Side-chain swaps in a minibinder against a gamma-butyrobetaine hydroxylase-like domain

The target was a bacterial gamma-butyrobetaine hydroxylase-like N-terminal domain-containing protein.

Target sequence: MRLEPTNIQQIGDELAIAWNDGTESFFKLEMLRRTCPCAACGGEPDVLGNVSSRQRGITYTDKSFQLVGFDLVGGYALQPRWEDGHSSGIYSFTYLRRLAQAAD

Starting binder sequence: QSALELLRRFARNLRNIGDEESAREFERILREEGEEAALRYIEMVAKNGGKYAKMSPRFAARYAYKVREAMQ

In silico complex, binder last:
């Protein structure tokens, strides 16, 4: 059975996800933003396979850690929309599970 | 987030998951008995699970924690 959310809610400064295996994860919004997997935030590998950490010079503000909303993508991922206008991060459900386990 | 905003969000999310009956009861408690009574309702859901509402006990516990923190 593939990992899927059954319920997703923002509770204060956290995003709460109930999973179809009966478990639940809680993610601080700041942590989600700082671990955004998009190319600009995580960088893209160069031709030698090295990951560039260069960002577009974005400075985080309070709005960077607040959600306008989020969308489900193709049954495999979550796409947050941040109040600072950033929305390019596609967080697969397996990536979210990894983040939750690393925080434990 | 203010305590009141968190409490209203709790009710909205009960509706979003299809538990309109619990949402109406919670909203009645909040309106007629106040924020501390509403918090006690959430704590009951956290303690007793889905018998009182469809909200996950752990989600309810997070709401209760955040509401209590906001009421300080």
């Amino acid at each position: 059975m593939r990992l899927e959310p059954t319920n997703i809610q923002q509770i204060g400064d956290e995003l709460a996800i109930a999973w179809n295996d009966g478990t639940e994860s809680f993610f601080k919004l700041e942590m989600l933003r700082r671990t955004c997997p998009c190319a600009a935030c995580g960088g893209e590998p160069d031709v030698l396979g090295n990951v560039s950490s260069r960002q577009r010079g974005i400075t985080y503000t309070d709005k960077s850690f607040q959600l306008v909303g989020f969308d489900l993508v193709g049954g495999y991922a979550l796409q947050p929309r941040w109040e600072d206008g950033h929305s390019s991060g596609i967080y697969s459900f397996t990536y979210l599970r990894r983040l939750a386990q690393a925080a434990d | 987030q203010s305590a009141l905003e968190l409490l209203r969000r709790f009710a909205r999310n009960l509706r979003n998951i299809g538990d309109e009956e619990s949402a109406r009861e919670f909203e009645r408690i909040l309106r007629e008995e106040g924020e501390e009574a509403a918090l006690r309702y959430i704590e009951m859901v956290a303690k007793n699970g889905g018998k009182y509402a469809k909200m996950s006990p752990r989600f309810a516990a997070r709401y209760a924690y955040k509401v209590r923190e906001a009421m300080q």

All structures and binding outcomes described here are computational predictions, and none comes from an assay.

The first variant was Arg58→Pro/Phe59→Lys, in the binder's fourth helix. Arg58 had formed a salt bridge with target Glu24, and Phe59 had lain across target strand residues including Ile11, Ala16, Ala18 and Phe26. The variant was predicted to bind far less tightly than the starting sequence. No reliable complex emerged, perhaps because proline disturbed the helix or lysine brought charge onto a largely nonpolar patch.

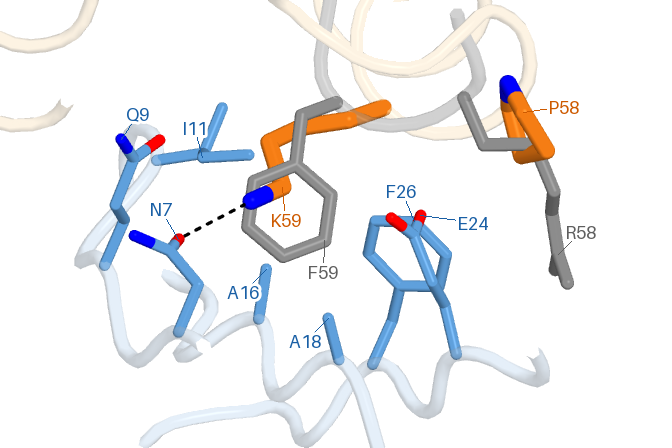
Arg58→Pro/Phe59→Lys near target Ile11, Glu24 and Phe26, with old side chains in gray, new ones in orange and target residues in blue. Each close-up shows one of several predicted models, with close polar atoms joined by dashes; the text follows the consensus of the predictions, so the two can differ.

Ile17→Leu altered a first-helix residue that had only grazed target Asn7 and Gln9. The swap was predicted to be highly beneficial, and this variant became the parent sequence. Leu17 rested against Asn7, suggesting that branching farther from the backbone gave a better fit.

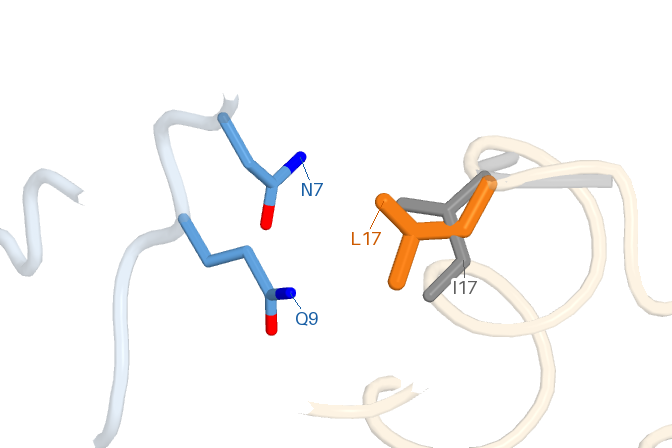
Ile17→Leu beside target Asn7 and Gln9.

Phe59→Leu/Arg62→Glu replaced the aromatic ring and an arginine that had touched target Ile11 and Phe26 and paired with Glu14. Against the parent sequence, the modelled hold was far looser, with no dependable binding arrangement. Leucine may have covered too little surface, and glutamate may have repelled Glu14.

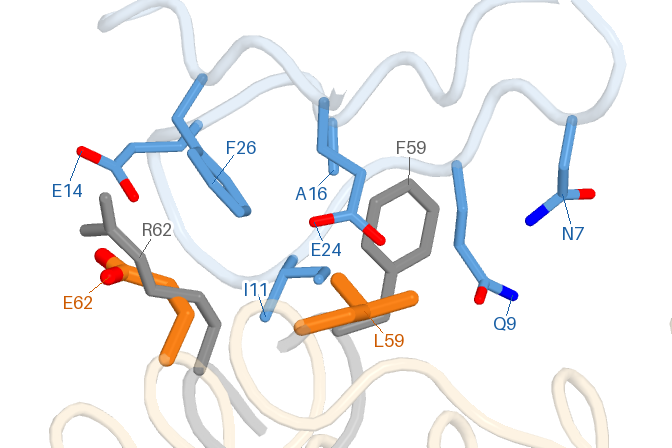
Phe59→Leu/Arg62→Glu near target Ile11, Glu14 and Phe26.

Leu7→Met/Leu17→Ile changed a binder residue without steady target contact and the leucine adjoining target Asn7. Predicted binding was far worse than that of the parent sequence. Ile17 again only brushed Asn7, Met7 made no lasting contact, and binder Met55 lost its packing on target Gln9. Undoing the earlier swap at position 17 was the likely cause.

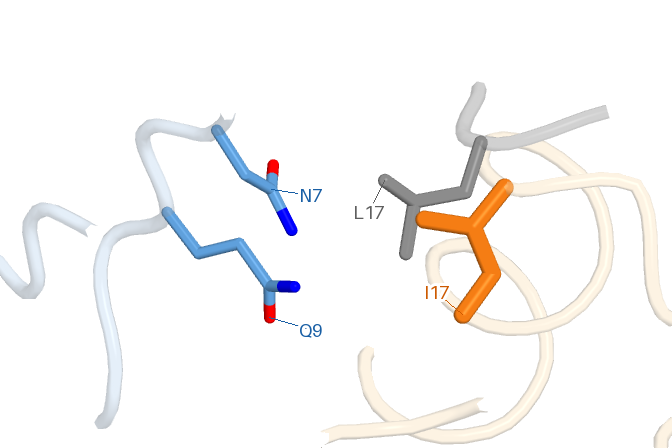
Leu17→Ile beside target Asn7 and Gln9.

In Asn13→Gln/Ser56→Glu, the original asparagine had lain against target Gln9, and the loop serine had hydrogen-bonded to target Glu24. The binder was expected to bind much less tightly after these swaps. Gln13 still met Gln9, but Glu56 lost the hydrogen bond and only skimmed target Asn7 and Ala18. An acidic side chain probably suited the surroundings of Glu24 poorly.

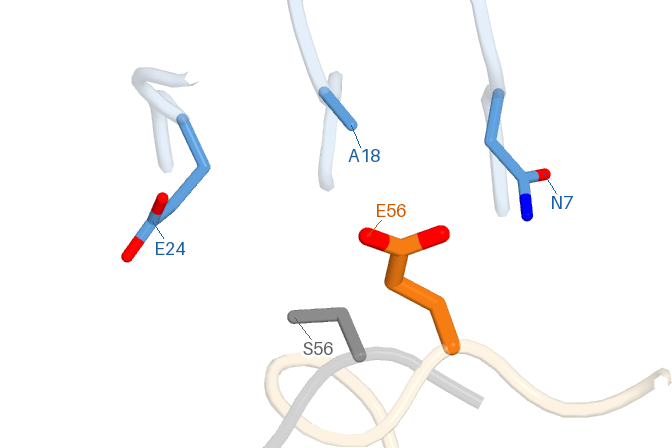
Ser56→Glu near target Asn7, Ala18 and Glu24.

Gln1→Leu/Phe59→Arg replaced the terminal residue, which had hydrogen-bonded to the backbone of target Gly12, and the ring on the target's strands. The pair was computed to be highly detrimental, and no credible complex formed. Charge on the nonpolar patch was again a plausible cause, although the swap at position 1 could have contributed.

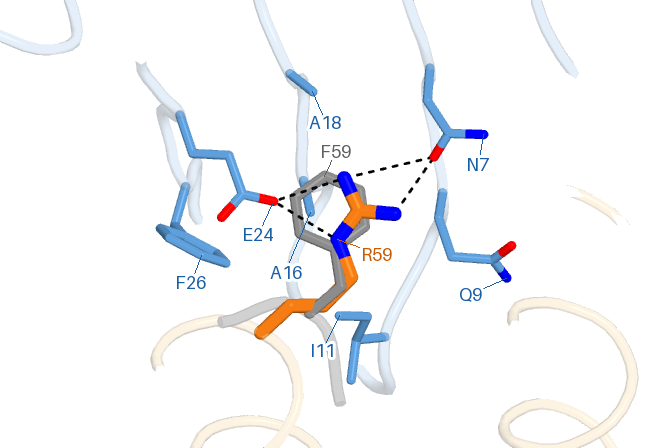
Phe59→Arg among target Ile11, Ala16, Ala18 and Phe26.

Phe59→Lys/Tyr63→Gln removed the same ring along with a tyrosine that had covered target Ile11 and hydrogen-bonded to Gln9. The predicted hold was much looser than that of the parent sequence, and the binder's placement was uncertain. Losing both aromatic side chains presumably left the nonpolar surface poorly covered.

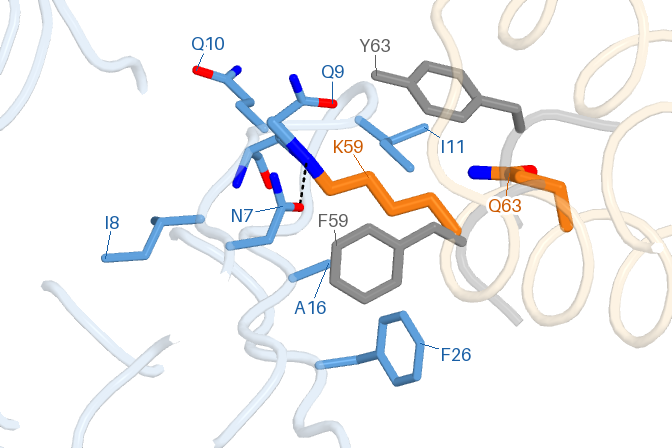
Phe59→Lys/Tyr63→Gln near target Gln9, Ile11 and Phe26.

Tyr41→Trp/Lys66→Asn paired a third-helix position lacking steady target contact with a fourth-helix lysine that had formed a salt bridge with target Asp13 and touched Glu14, but lay near target Lys28. Computed binding was better, and the variant became the parent sequence. Asn66 settled against Ile11, binder Arg9 gained a hydrogen bond to the backbone of target Gln10, and Trp41 made no lasting contact. Relief of repulsion from Lys28 may have helped, but neither swap was tested alone.

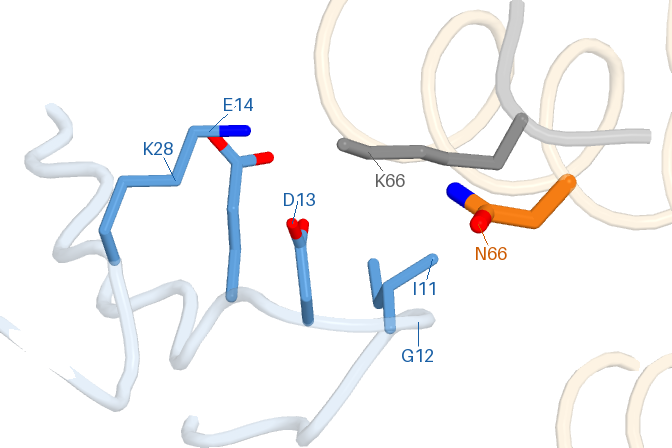
Lys66→Asn near target Ile11, Asp13, Glu14 and Lys28.

Arg62→Asn shortened and neutralized the side chain that had spanned target Ile11, Phe26 and Glu14. The binder was predicted to bind far less tightly, and it found no reliable position. This single swap suggested that arginine's reach, its charge or both were needed here.

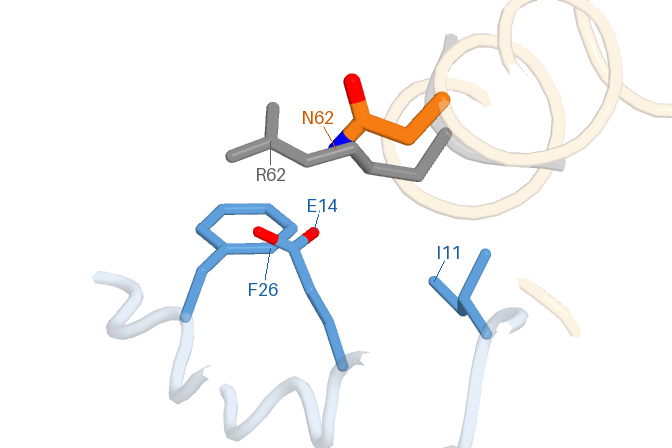
Arg62→Asn near target Ile11, Glu14 and Phe26.

Leu17→Ala/Arg58→Leu altered the contact with target Asn7 and the arginine that had rested on target Phe26 and paired with Glu24. The modelled effect was strongly detrimental. Ala17 made no steady contact, while Leu58 still lay against Glu24 and Phe26 but could form no salt bridge. Both losses probably mattered.

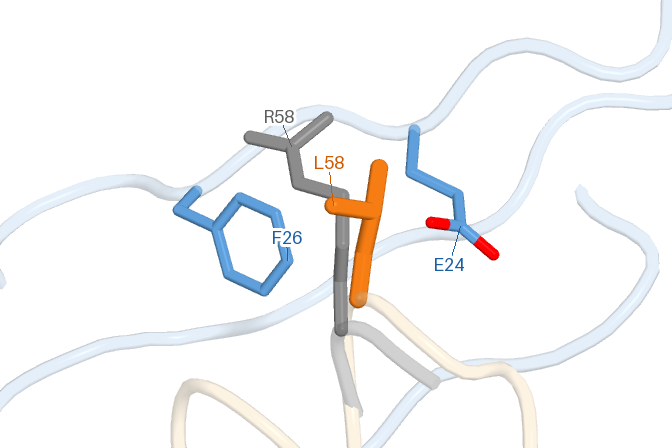
Arg58→Leu beside target Glu24 and Phe26.

Arg58→Leu/Asn66→Tyr combined the same arginine swap with one at the asparagine touching target Ile11. Judged against the parent sequence, the predicted hold was looser. Tyr66 stretched from Ile11 to Glu14 and hydrogen-bonded to target Asp13, Glu14 and Lys28, while the Glu24 salt bridge and binder Arg9's hydrogen bond disappeared. The added contacts apparently did not repay those losses.

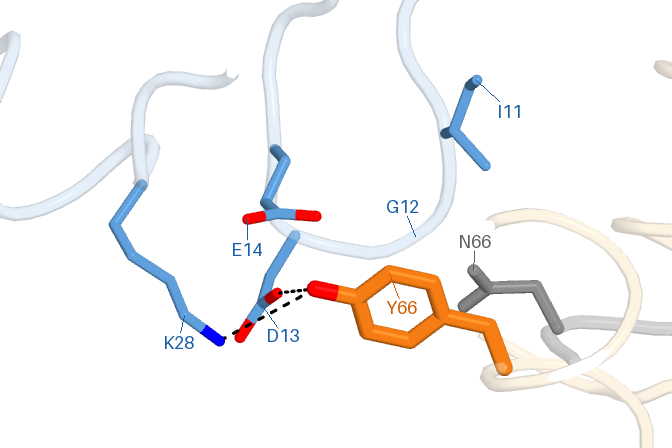
Asn66→Tyr near target Ile11, Asp13, Glu14 and Lys28.

Leu6→Tyr/Leu17→Gln changed two first-helix leucines, one glancing off target Gly12 and the other seated against Asn7. Predicted binding was worse than that of the parent sequence. Tyr6 pressed against Gly12, but Gln17 scarcely reached Asn7, and binder Arg9 lost its hydrogen bond. Poorer packing at position 17 was a likely contributor.

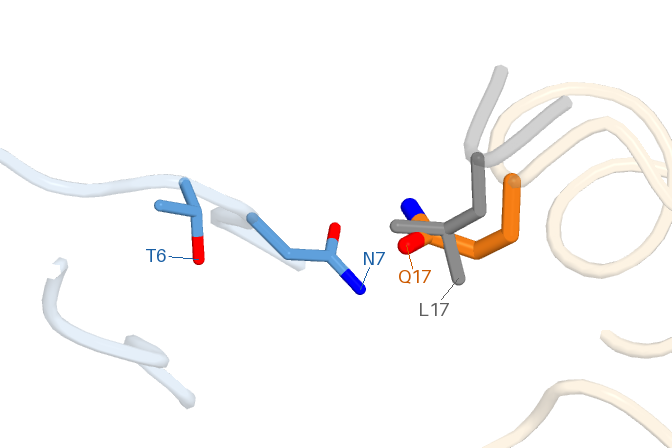
Leu17→Gln beside target Thr6 and Asn7.

Arg28→Leu/Asn66→Leu involved a second-helix arginine with no steady target contact and the asparagine beside target Ile11. This binder was expected to bind less tightly than the parent sequence. Leu66 kept the Ile11 contact, Leu28 made no lasting one, and binder Arg9's hydrogen bond was again absent. These contacts did not clearly explain the decline.

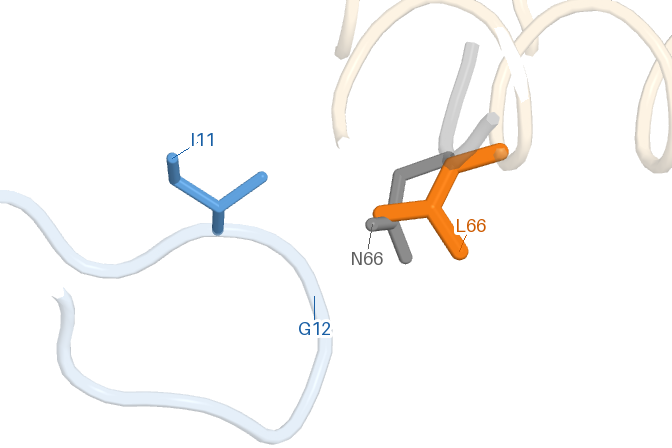
Asn66→Leu beside target Ile11 and Gly12.

Leu17→Asn/Asn66→Glu replaced the residues touching target Asn7 and Ile11, respectively. The swaps were computed to be highly detrimental. Asn17 traded packing for a hydrogen bond to Asn7, and Glu66 met Ile11 and Gly12 but sat near the like-charged target Asp13. Lost packing, repulsion or both could have been responsible.

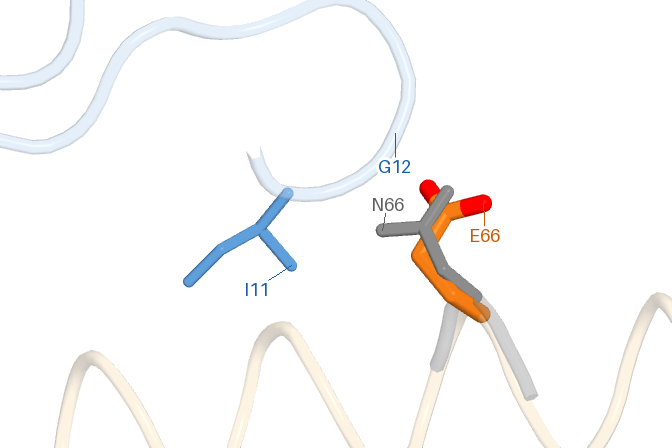
Asn66→Glu beside target Ile11 and Gly12.

In Asn13→Ile/Arg58→Lys, the asparagine had hydrogen-bonded to target Asn7 and touched Gln9, and the arginine had engaged target Glu24 and Phe26. The modelled hold was far looser, with no trustworthy complex. Isoleucine could not supply the side-chain hydrogen bond, and lysine kept the charge without arginine's flat guanidinium group, so either swap might have been at fault.

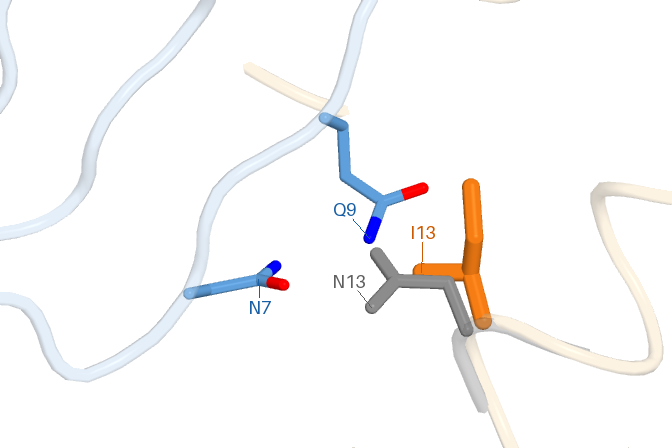
Asn13→Ile near target Asn7 and Gln9, with the variant laid onto the pose of the parent sequence.

Leu6→His/Ser56→Arg changed the leucine that had grazed target Gly12 and the serine hydrogen-bonded to target Glu24. Predicted binding was better than that of the parent sequence, and both swaps were kept. His6 remained marginal, whereas Arg56 lay against target Ala18, formed a salt bridge with Glu24 and hydrogen-bonded to the backbone of Gly22. These contacts probably explained the gain, which came despite the loss of binder Arg9's hydrogen bond, although Arg56 was not tested alone.

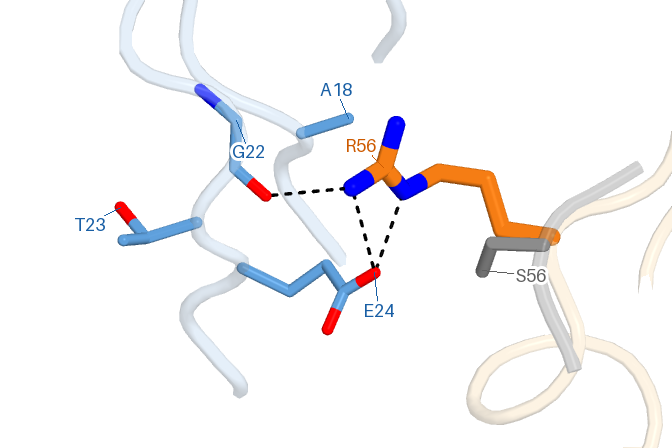
Ser56→Arg near target Ala18, Gly22 and Glu24.

That variant was the best overall. It carried Leu6→His/Ile17→Leu/Tyr41→Trp/Ser56→Arg/Lys66→Asn and was predicted to bind far better than the starting sequence, with a confidently modelled interface.

Final binder sequence: QSALEHLRRFARNLRNLGDEESAREFERILREEGEEAALRWIEMVAKNGGKYAKMRPRFAARYAYNVREAMQ

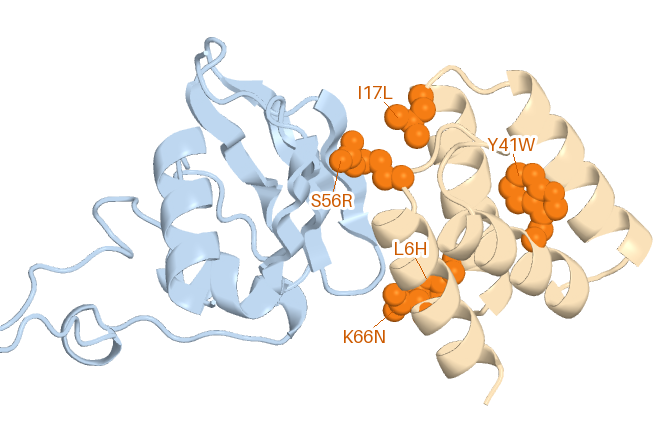
The final complex, with the target in pale blue, the binder in pale orange and side chains that differ from the start as orange spheres.

The predictions favored a binder that covered the target's strand surface around Ile11, Ala16, Ala18 and Phe26 with aromatic side chains, Phe59 at the center and Tyr63 alongside, hydrogen-bonded to target Gln9. Around these they favored long, positively charged side chains, with binder Arg62 facing target Glu14 and Arg56 and Arg58 facing Glu24. Leucine was preferred at binder position 17, against target Asn7, while Asn13 and Met55 rested on target Gln9. The support was most direct for Leu17 and Arg62, each examined by a single swap.

The predictions disfavored variants with charged or smaller residues at binder position 59, glutamate at 56, 62 or 66 near the target's acidic residues, and isoleucine, alanine or polar amides at 17, though most of these came paired with other swaps. Extra contacts from tyrosine at 6 or 66 did not make up for the changes that accompanied them.